Scientist: The target is a CpXC domain-containing protein from Acidobacteriota: MALDERDFFISRNDTRSDRLTCPRCKRVNEYQMRWVVRTRKDRIPPGADERDRALFAKLRDYMIRVDDSVTCKTCGKKFDIPSQHSLVFLQT

The starting binder is a nanobody, numbered sequentially along its chain: QVQLVESGGGLVQPGGRLRLSCAASGFTFPILLEQWYRQSPGTERELVAAIYPFLGITDYGDSVKGRFTISRDNAKTTVYLEMNSLKPEDTATYYCSAVDFDGRYWGRGTQVTVSS

Structure prediction before any mutation:
Amino acid sequence: MALDERDFFISRNDTRSDRLTCPRCKRVNEYQMRWVVRTRKDRIPPGADERDRALFAKLRDYMIRVDDSVTCKTCGKKFDIPSQHSLVFLQT
Amino acid sequence: QVQLVESGGGLVQPGGRLRLSCAASGFTFPILLEQWYRQSPGTERELVAAIYPFLGITDYGDSVKGRFTISRDNAKTTVYLEMNSLKPEDTATYYCSAVDFDGRYWGRGTQVTVSS
Repeated sequence: MALDERDFFISRNDTRSDRLTCPRCKRVNEYQMRWVVRTRKDRIPPGADERDRALFAKLRDYMIRVDDSVTCKTCGKKFDIPSQHSLVFLQT
Repeated sequence: QVQLVESGGGLVQPGGRLRLSCAASGFTFPILLEQWYRQSPGTERELVAAIYPFLGITDYGDSVKGRFTISRDNAKTTVYLEMNSLKPEDTATYYCSAVDFDGRYWGRGTQVTVSS
């Protein structure tokens, strides 16, 4: 049986500083954002079939931002963070 | 080969509803993120909704929050956009996008027109 994607990764919570442009006042500020960091395991888990092994070899670490909005530190406007910037592949 | 095919667009009156579908095929990696974008002529492409299949997280653009719902049928590898309380300003070409470990892929789009 194929393993689940969750079997290949270790997850941890992390807080990172993101620079975001306010859509109202156009000021760039830094905001502390919550992220989930997904790290591929060092070794493939037990129960892997041949398809799982081929997939596992190609996986990359990545992270996903959990917060979806911030309040501008300059003008006080609450604005959404575009989700296209919510997933980042990490160097391996 | 990787393919994303949108369907379900059409002409609808203001206040109406539509359900868009995006069928994914040919992916060998797990899909990490699926999104709906829209674009009207002369404007930049706008994010409408996003779903992270393995984390169960969804996200929406401000202009559609409370009216649109993104969902996914994992067995069919299909993502949906339920659009309610449609307004003329929702008129656009709607595009499906998916991200896997190789990169980002786009569908060719489906037209939604909201007009009296």

Colleague: All the structures and outcomes here come from computation, with none measured by experiment.

Scientist: Relative to the starting design, is the F101I mutant a tighter or a looser binder?

Colleague: Tighter, by prediction, so it becomes the incumbent. Phe101 in CDR3 rests against the target's Phe9, Leu59, Arg60, Tyr62 and Phe89, with a backbone hydrogen bond to Arg60. Isoleucine keeps only the packing with Leu59, Arg60 and Phe89. Elsewhere, binder Leu32, Phe54 and Leu55 gain contacts with target Glu5, Arg6 and Arg38 respectively, while binder Val99 leaves Phe89. The smaller side chain may let the other loops settle closer.

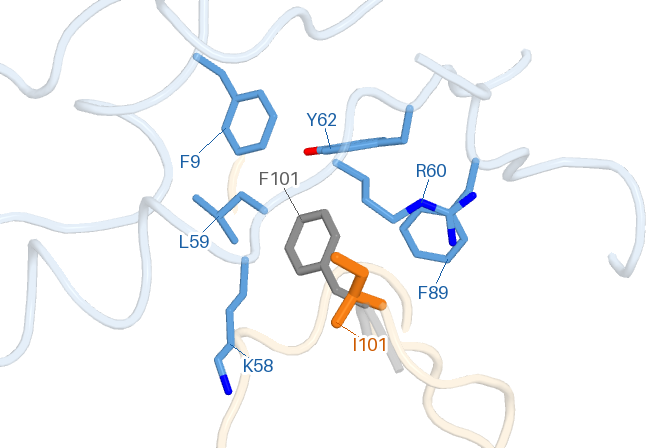
F101I, with the old side chain in gray, the new one in orange, and target residues including Leu59, Arg60 and Phe89 in blue. Dashes in these pictures mark polar contacts in a single prediction; the text follows the consensus of the predictions, so the two can differ.

Scientist: Say whether L55F raises binding.

Colleague: It doesn't; predicted binding falls sharply. The binder's Leu55, in CDR2, lies against target Arg38 and Ile64. The mutant has no reliable placement on the target, so a poor fit for the larger ring is only a guess.

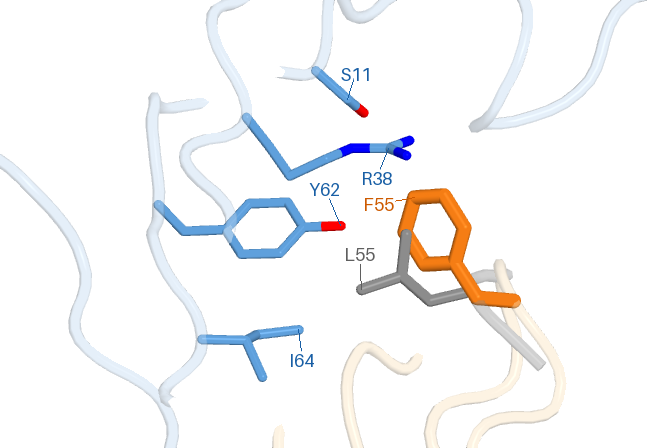
L55F overlaid on the earlier pose, near target Arg38 and Ile64.

Scientist: Tell me whether Y52D leaves binding better or worse than the incumbent's.

Colleague: Far worse, as modelled. Tyr52 in CDR2 covers target Ile64, and with aspartate no convincing complex forms. A short, charged side chain is probably a poor partner for that hydrophobic surface.

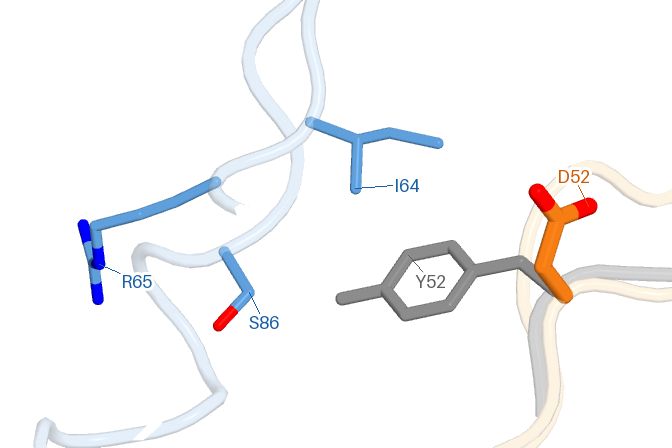
Y52D overlaid on the earlier pose, near target Ile64, Arg65 and Ser86.

Scientist: Does the nanobody bind better with T28D/P30T?

Colleague: No, it is predicted to bind much worse. In CDR1, Thr28 has no steady target contact, while Pro30 meets target Glu5 and Leu55. The mutant's position is uncertain. Losing proline's rigidity could matter, but the two mutations can't be separated.

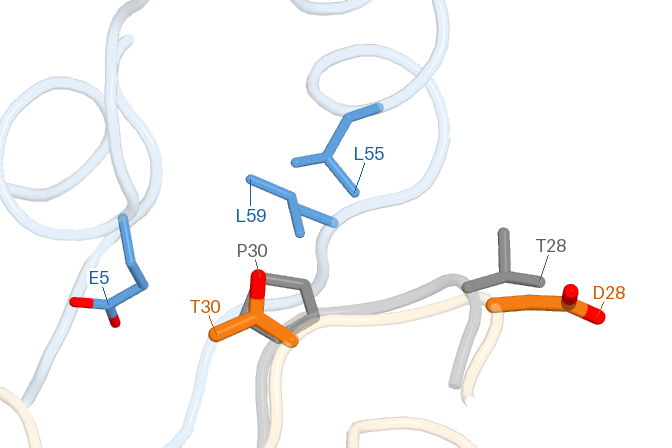
T28D/P30T overlaid on the earlier pose, near target Glu5, Leu55 and Leu59.

Scientist: If the incumbent acquires F29E/Y52L, which way would binding move?

Colleague: Steeply downward, the prediction says. Binder Phe29 lies against target Leu55 and Lys58, and binder Tyr52 against Ile64. Removing both rings plausibly costs nonpolar packing, though there is no dependable structure to show it, and either mutation could be responsible.

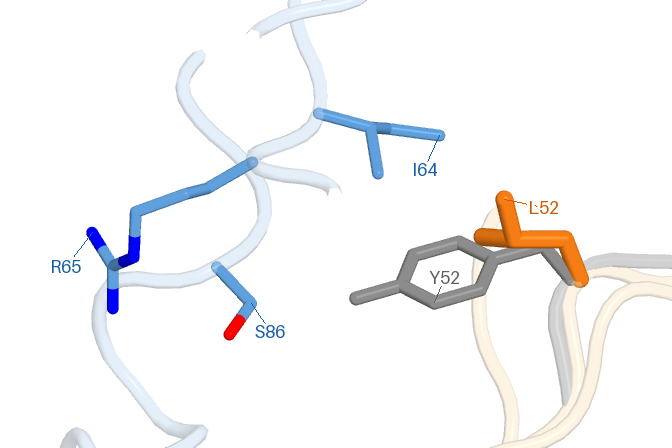
Y52L from F29E/Y52L, overlaid on the earlier pose near target Ile64.

Scientist: How would F54Y/L55F change the interaction?

Colleague: It is expected to weaken it greatly. Binder Phe54 touches target Glu5 and Arg6, and its neighbour touches Arg38 and Ile64; the new contacts are unresolved. L55F already fares badly alone, so this says little about the added hydroxyl at 54.

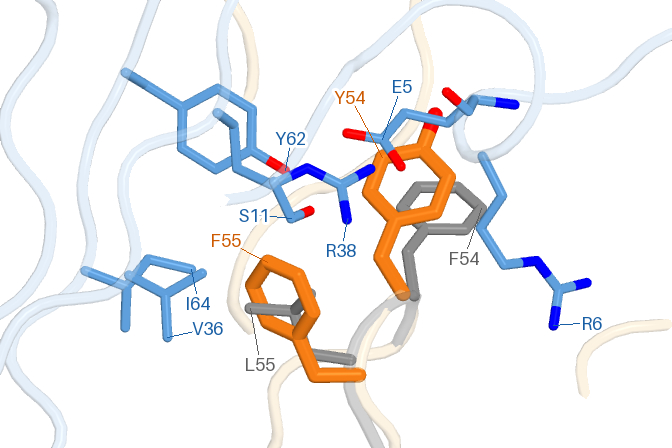
F54Y/L55F overlaid on the earlier pose, near target Glu5, Arg6, Arg38 and Ile64.

Scientist: Is the I101K mutant tighter or looser than the incumbent?

Colleague: Looser, by prediction. Ile101 sits against target Leu59, Arg60 and Phe89, whereas the lysine mutant can't be placed with confidence. A positive charge may be unwelcome so close to Arg60.

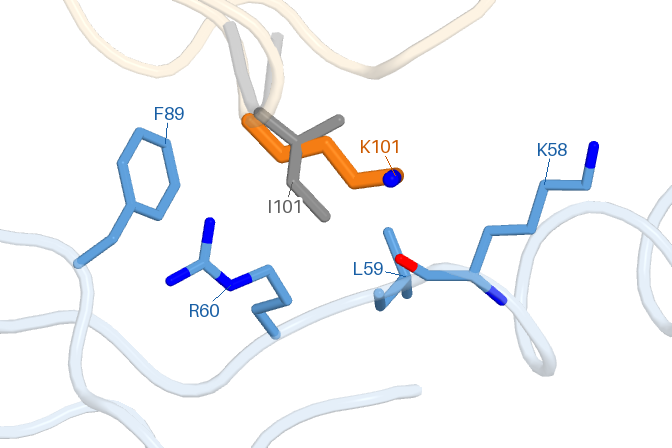
I101K overlaid on the earlier pose, near target Lys58, Arg60 and Phe89.

Scientist: Say whether R104T raises binding.

Colleague: It doesn't; it lowers computed binding a great deal. Arg104 in CDR3 leans on target Gln84. Threonine may be too short to reach, but its contacts are uncertain, and that one interaction hardly explains so large a drop.

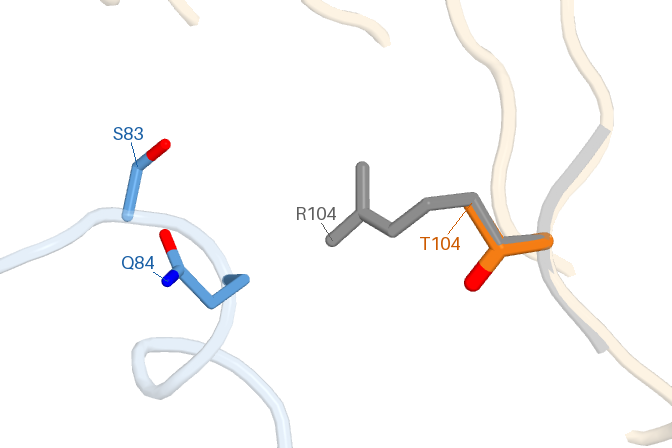
R104T overlaid on the earlier pose, near target Ser83 and Gln84.

Scientist: Tell me whether L32W leaves binding better or worse.

Colleague: Much worse, as predicted binding goes. Leu32 in CDR1 fits among target Glu5, Tyr62 and Phe89. Tryptophan yields no trustworthy arrangement, perhaps because its double ring needs more room than the site offers.

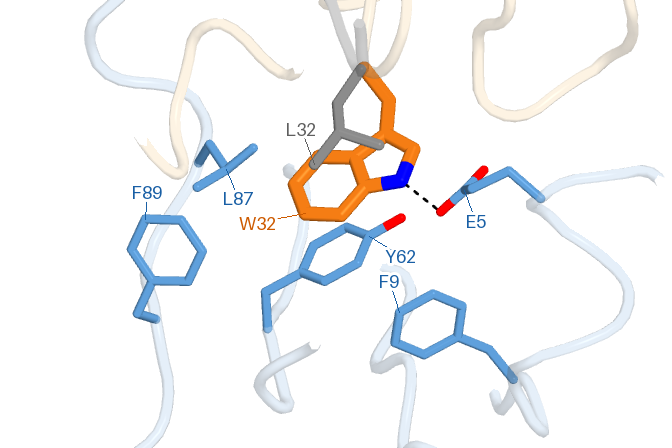
L32W beside target Glu5, Tyr62, Leu87 and Phe89.

Scientist: Does the nanobody bind better with I101L?

Colleague: No, far worse in the prediction. Isoleucine's packing with target Leu59, Arg60 and Phe89 gives way to a poorly defined complex. Leucine has the same size and similar hydrophobicity, so branching may matter, but the contacts don't explain the result.

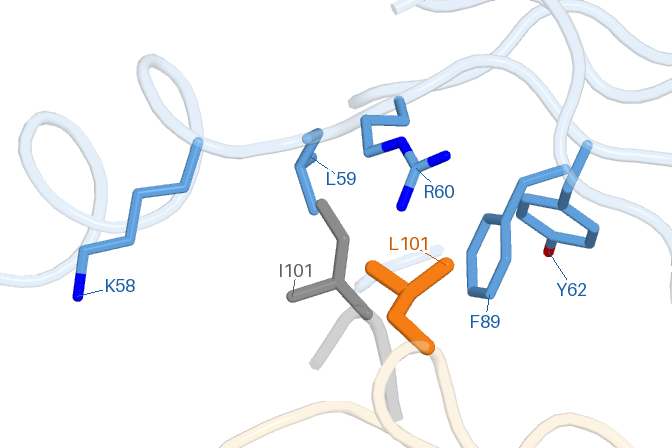
I101L beside target Leu59, Arg60 and Phe89.

Scientist: Suppose the incumbent acquires F54W. Which direction would binding move?

Colleague: Upward, as computed, making F54W/F101I the incumbent. Tryptophan keeps phenylalanine's contacts with target Glu5 and Arg6 and adds Asp4. Its broader ring probably covers more of this stretch, where even charged residues offer carbon atoms to pack against.

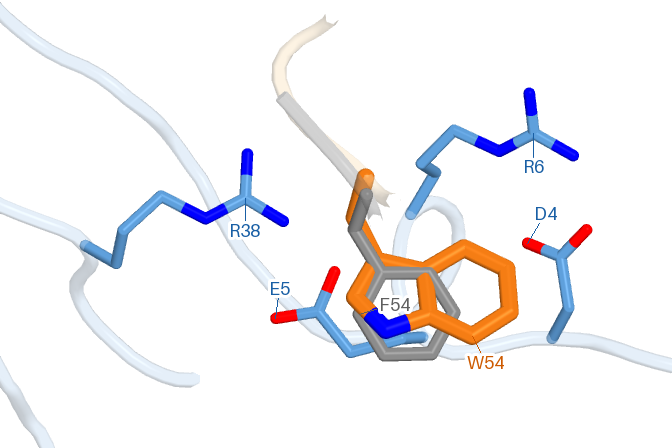
F54W beside target Asp4, Glu5, Arg6 and Arg38.

Scientist: How would Y52F change the interaction?

Colleague: It would weaken it severely, according to the prediction. Binder Tyr52 contacts target Ile64, and although phenylalanine keeps the ring, the mutant has no clear binding position. The hydroxyl seems to matter. Tyr52 hydrogen-bonds to the backbone of target Ser83 in the starting design, but that bond isn't evident in the incumbent, so the reason stays open.

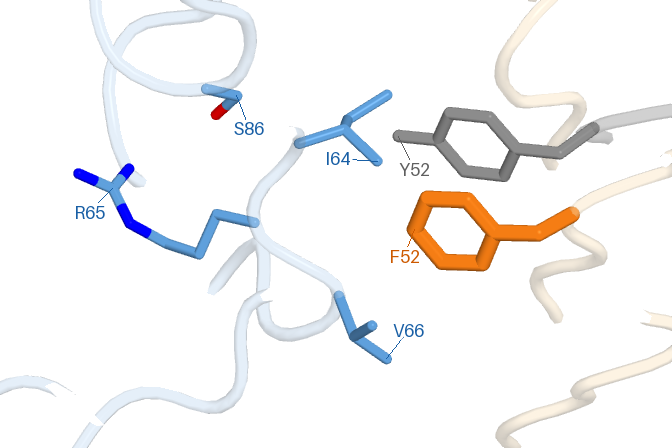
Y52F beside target Ile64, Arg65, Val66 and Ser86.

Scientist: Relative to the incumbent, is F29T/Y52F tighter or looser?

Colleague: Far looser, as modelled. The original residues meet target Leu55, Lys58 and Ile64, and their replacements can't be reliably located. Y52F alone causes a large loss, so the cost of threonine at 29 is unknown.

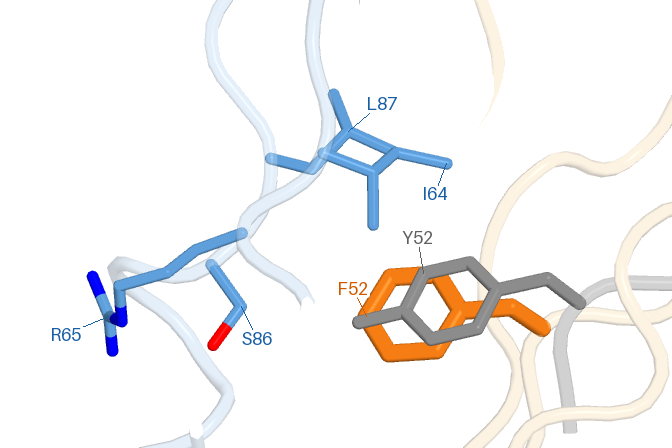
Y52F from F29T/Y52F, beside target Ile64, Ser86 and Leu87.

Scientist: Say whether L32K raises binding.

Colleague: It doesn't; expected binding drops heavily. Binder Leu32 touches target Glu5, a possible partner for lysine, but also the rings of Tyr62 and Phe89. No credible complex emerges. Taken with L32W, this suggests a site suited to a medium-sized, nonpolar side chain.

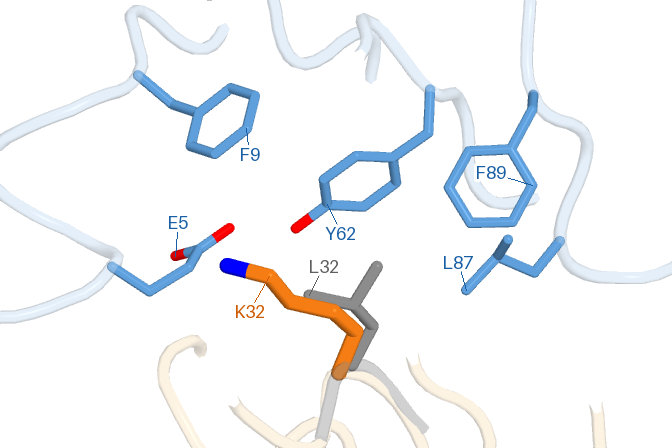
L32K overlaid on the earlier pose, near target Glu5, Tyr62 and Phe89.

Scientist: Tell me whether P30V/I101L leaves binding better or worse.

Colleague: Much worse, by prediction. Binder Pro30 packs with target Glu5 and Leu55, and binder Ile101 with Leu59, Arg60 and Phe89; the mutant's interface is undetermined. Since I101L is very damaging by itself in the previous incumbent, valine can't be judged separately.

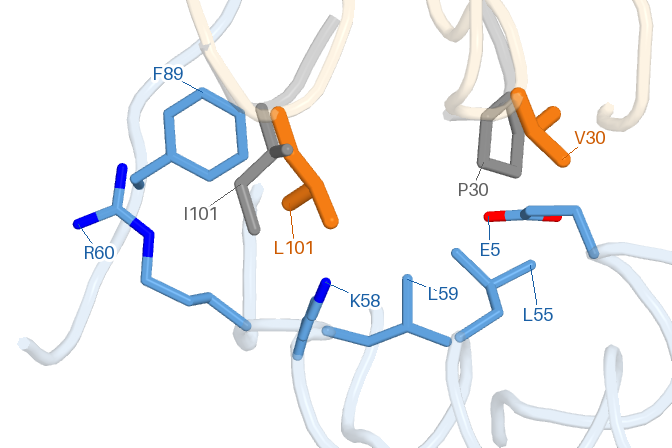
P30V/I101L overlaid on the earlier pose, near target Glu5, Leu55, Arg60 and Phe89.

Scientist: Does the nanobody bind better with D59R/I101Q?

Colleague: Yes, far better in the prediction, and the incumbent now carries both alongside Trp54. Asp59 in CDR2 sits against target Asp68, a like charge. Arginine removes that mismatch, still touches Asp68, and hydrogen-bonds to the backbone of target Arg65.

At binder position 101, glutamine keeps the packing with target Arg60 and Phe89 and adds hydrogen bonds to the backbones of Lys58 and Arg60. It gives up target Leu59, which binder Pro30 picks up. Both charge relief and the new bonds could help, and neither mutation can take the credit alone.

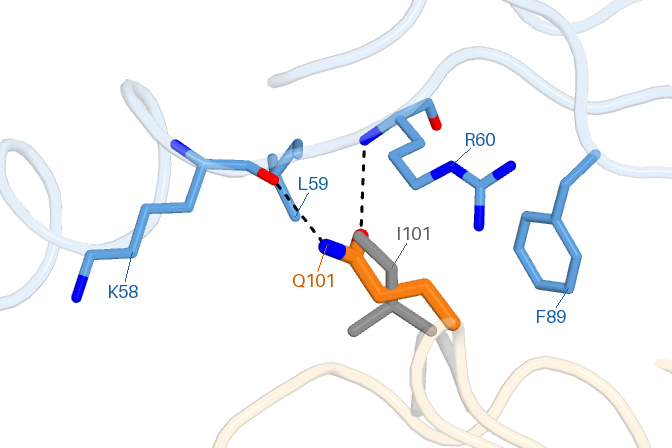
I101Q from D59R/I101Q, beside target Lys58, Leu59, Arg60 and Phe89.

Scientist: If the incumbent takes on W54V/L55F, where would binding go?

Colleague: Downward, as computed. Valine keeps target Glu5 but loses tryptophan's reach to Asp4 and Arg6. Phenylalanine at 55 meets target Val36, Arg38 and Ile64 just as leucine does, so the ring can fit in this setting. Binder Leu32 gains target Leu87, while binder Pro30 loses target Leu55 and Leu59. Reduced coverage may explain the decline, though either mutation could contribute.

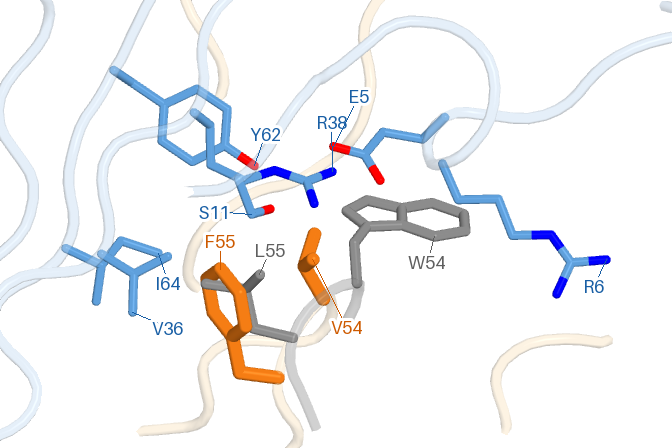
W54V/L55F beside target Glu5, Arg6, Val36, Arg38 and Ile64.

Scientist: How would P30L change the interaction?

Colleague: It is predicted to weaken it. Leucine retains proline's contacts with target Glu5 and Leu55 but trades Leu59 for Phe8. Proline's compact ring may hold CDR1 in a shape that suits this surface better.

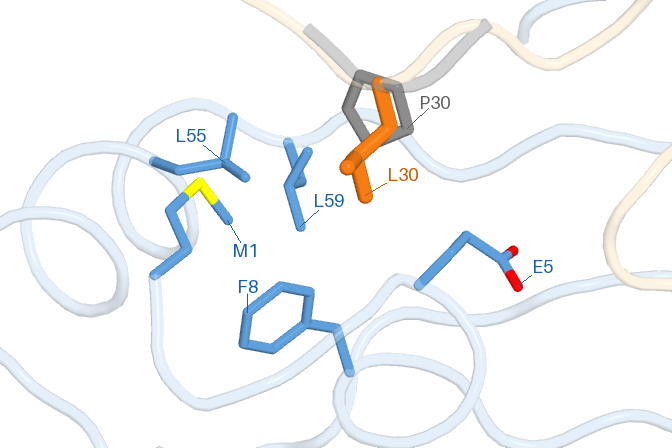
P30L beside target Glu5, Phe8, Leu55 and Leu59.

Scientist: Is Q35R/Q101R a tighter or a looser binder than the incumbent?

Colleague: Much looser, by prediction. At binder position 35, arginine exchanges glutamine's hydrogen bond to target Ser83 for simple contact and a salt bridge with Asp68. At 101, arginine keeps the packing and the bond to target Lys58's backbone, but loses the bond to Arg60 and brings a like charge beside it. Binder Leu32 also gains target Leu87. Repulsion would agree with I101K and, with the lost bonds, may outweigh the salt bridge, though neither mutation is isolated.

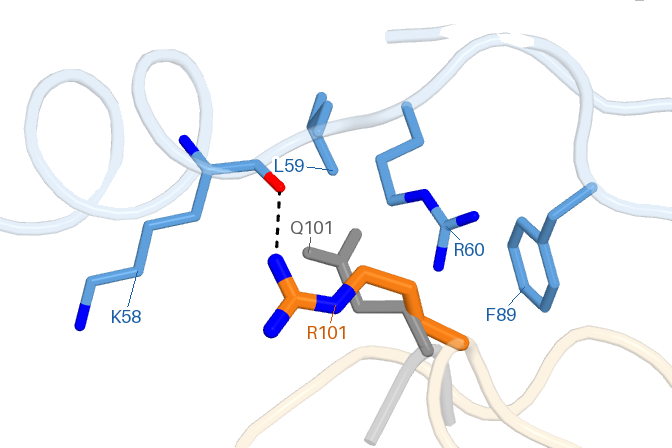
Q101R from Q35R/Q101R, beside target Lys58, Arg60 and Phe89.

Scientist: Which design is best overall?

Colleague: The F54W/D59R/F101Q mutant, predicted to bind far better than the start and with a confidently modelled interface: QVQLVESGGGLVQPGGRLRLSCAASGFTFPILLEQWYRQSPGTERELVAAIYPWLGITRYGDSVKGRFTISRDNAKTTVYLEMNSLKPEDTATYYCSAVDQDGRYWGRGTQVTVSS

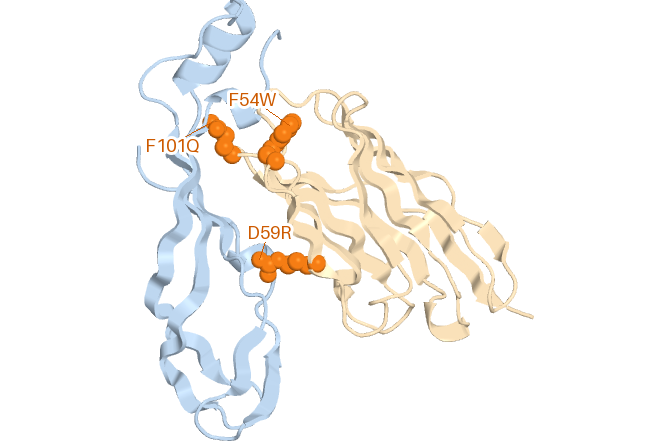
The whole complex, with the target in pale blue, the binder in pale orange and the F54W/D59R/F101Q side chains as orange spheres.

Scientist: What does this target want from a binder?

Colleague: The predictions favor closely fitted packing supported by hydrogen bonds to the target's backbone. In CDR1, that means keeping Phe29 and a compact Pro30 against target Leu55, and a medium-sized hydrophobic residue at 32 against Tyr62 and Phe89. In CDR2, they favor tyrosine, hydroxyl included, at 52 and leucine at 55 over target Ile64, with a broad aromatic at 54 across Asp4, Glu5 and Arg6. They also favor, as a pair, arginine at 59 near target Asp68 and a neutral glutamine at 101 bonding to the backbones of target Lys58 and Arg60.

They argue against positive charge at binder position 101, bulk or lysine at 32, phenylalanine at 55 and shortening Arg104 to threonine. Even conservative mutations need caution, since Y52F and I101L each bring a large predicted loss.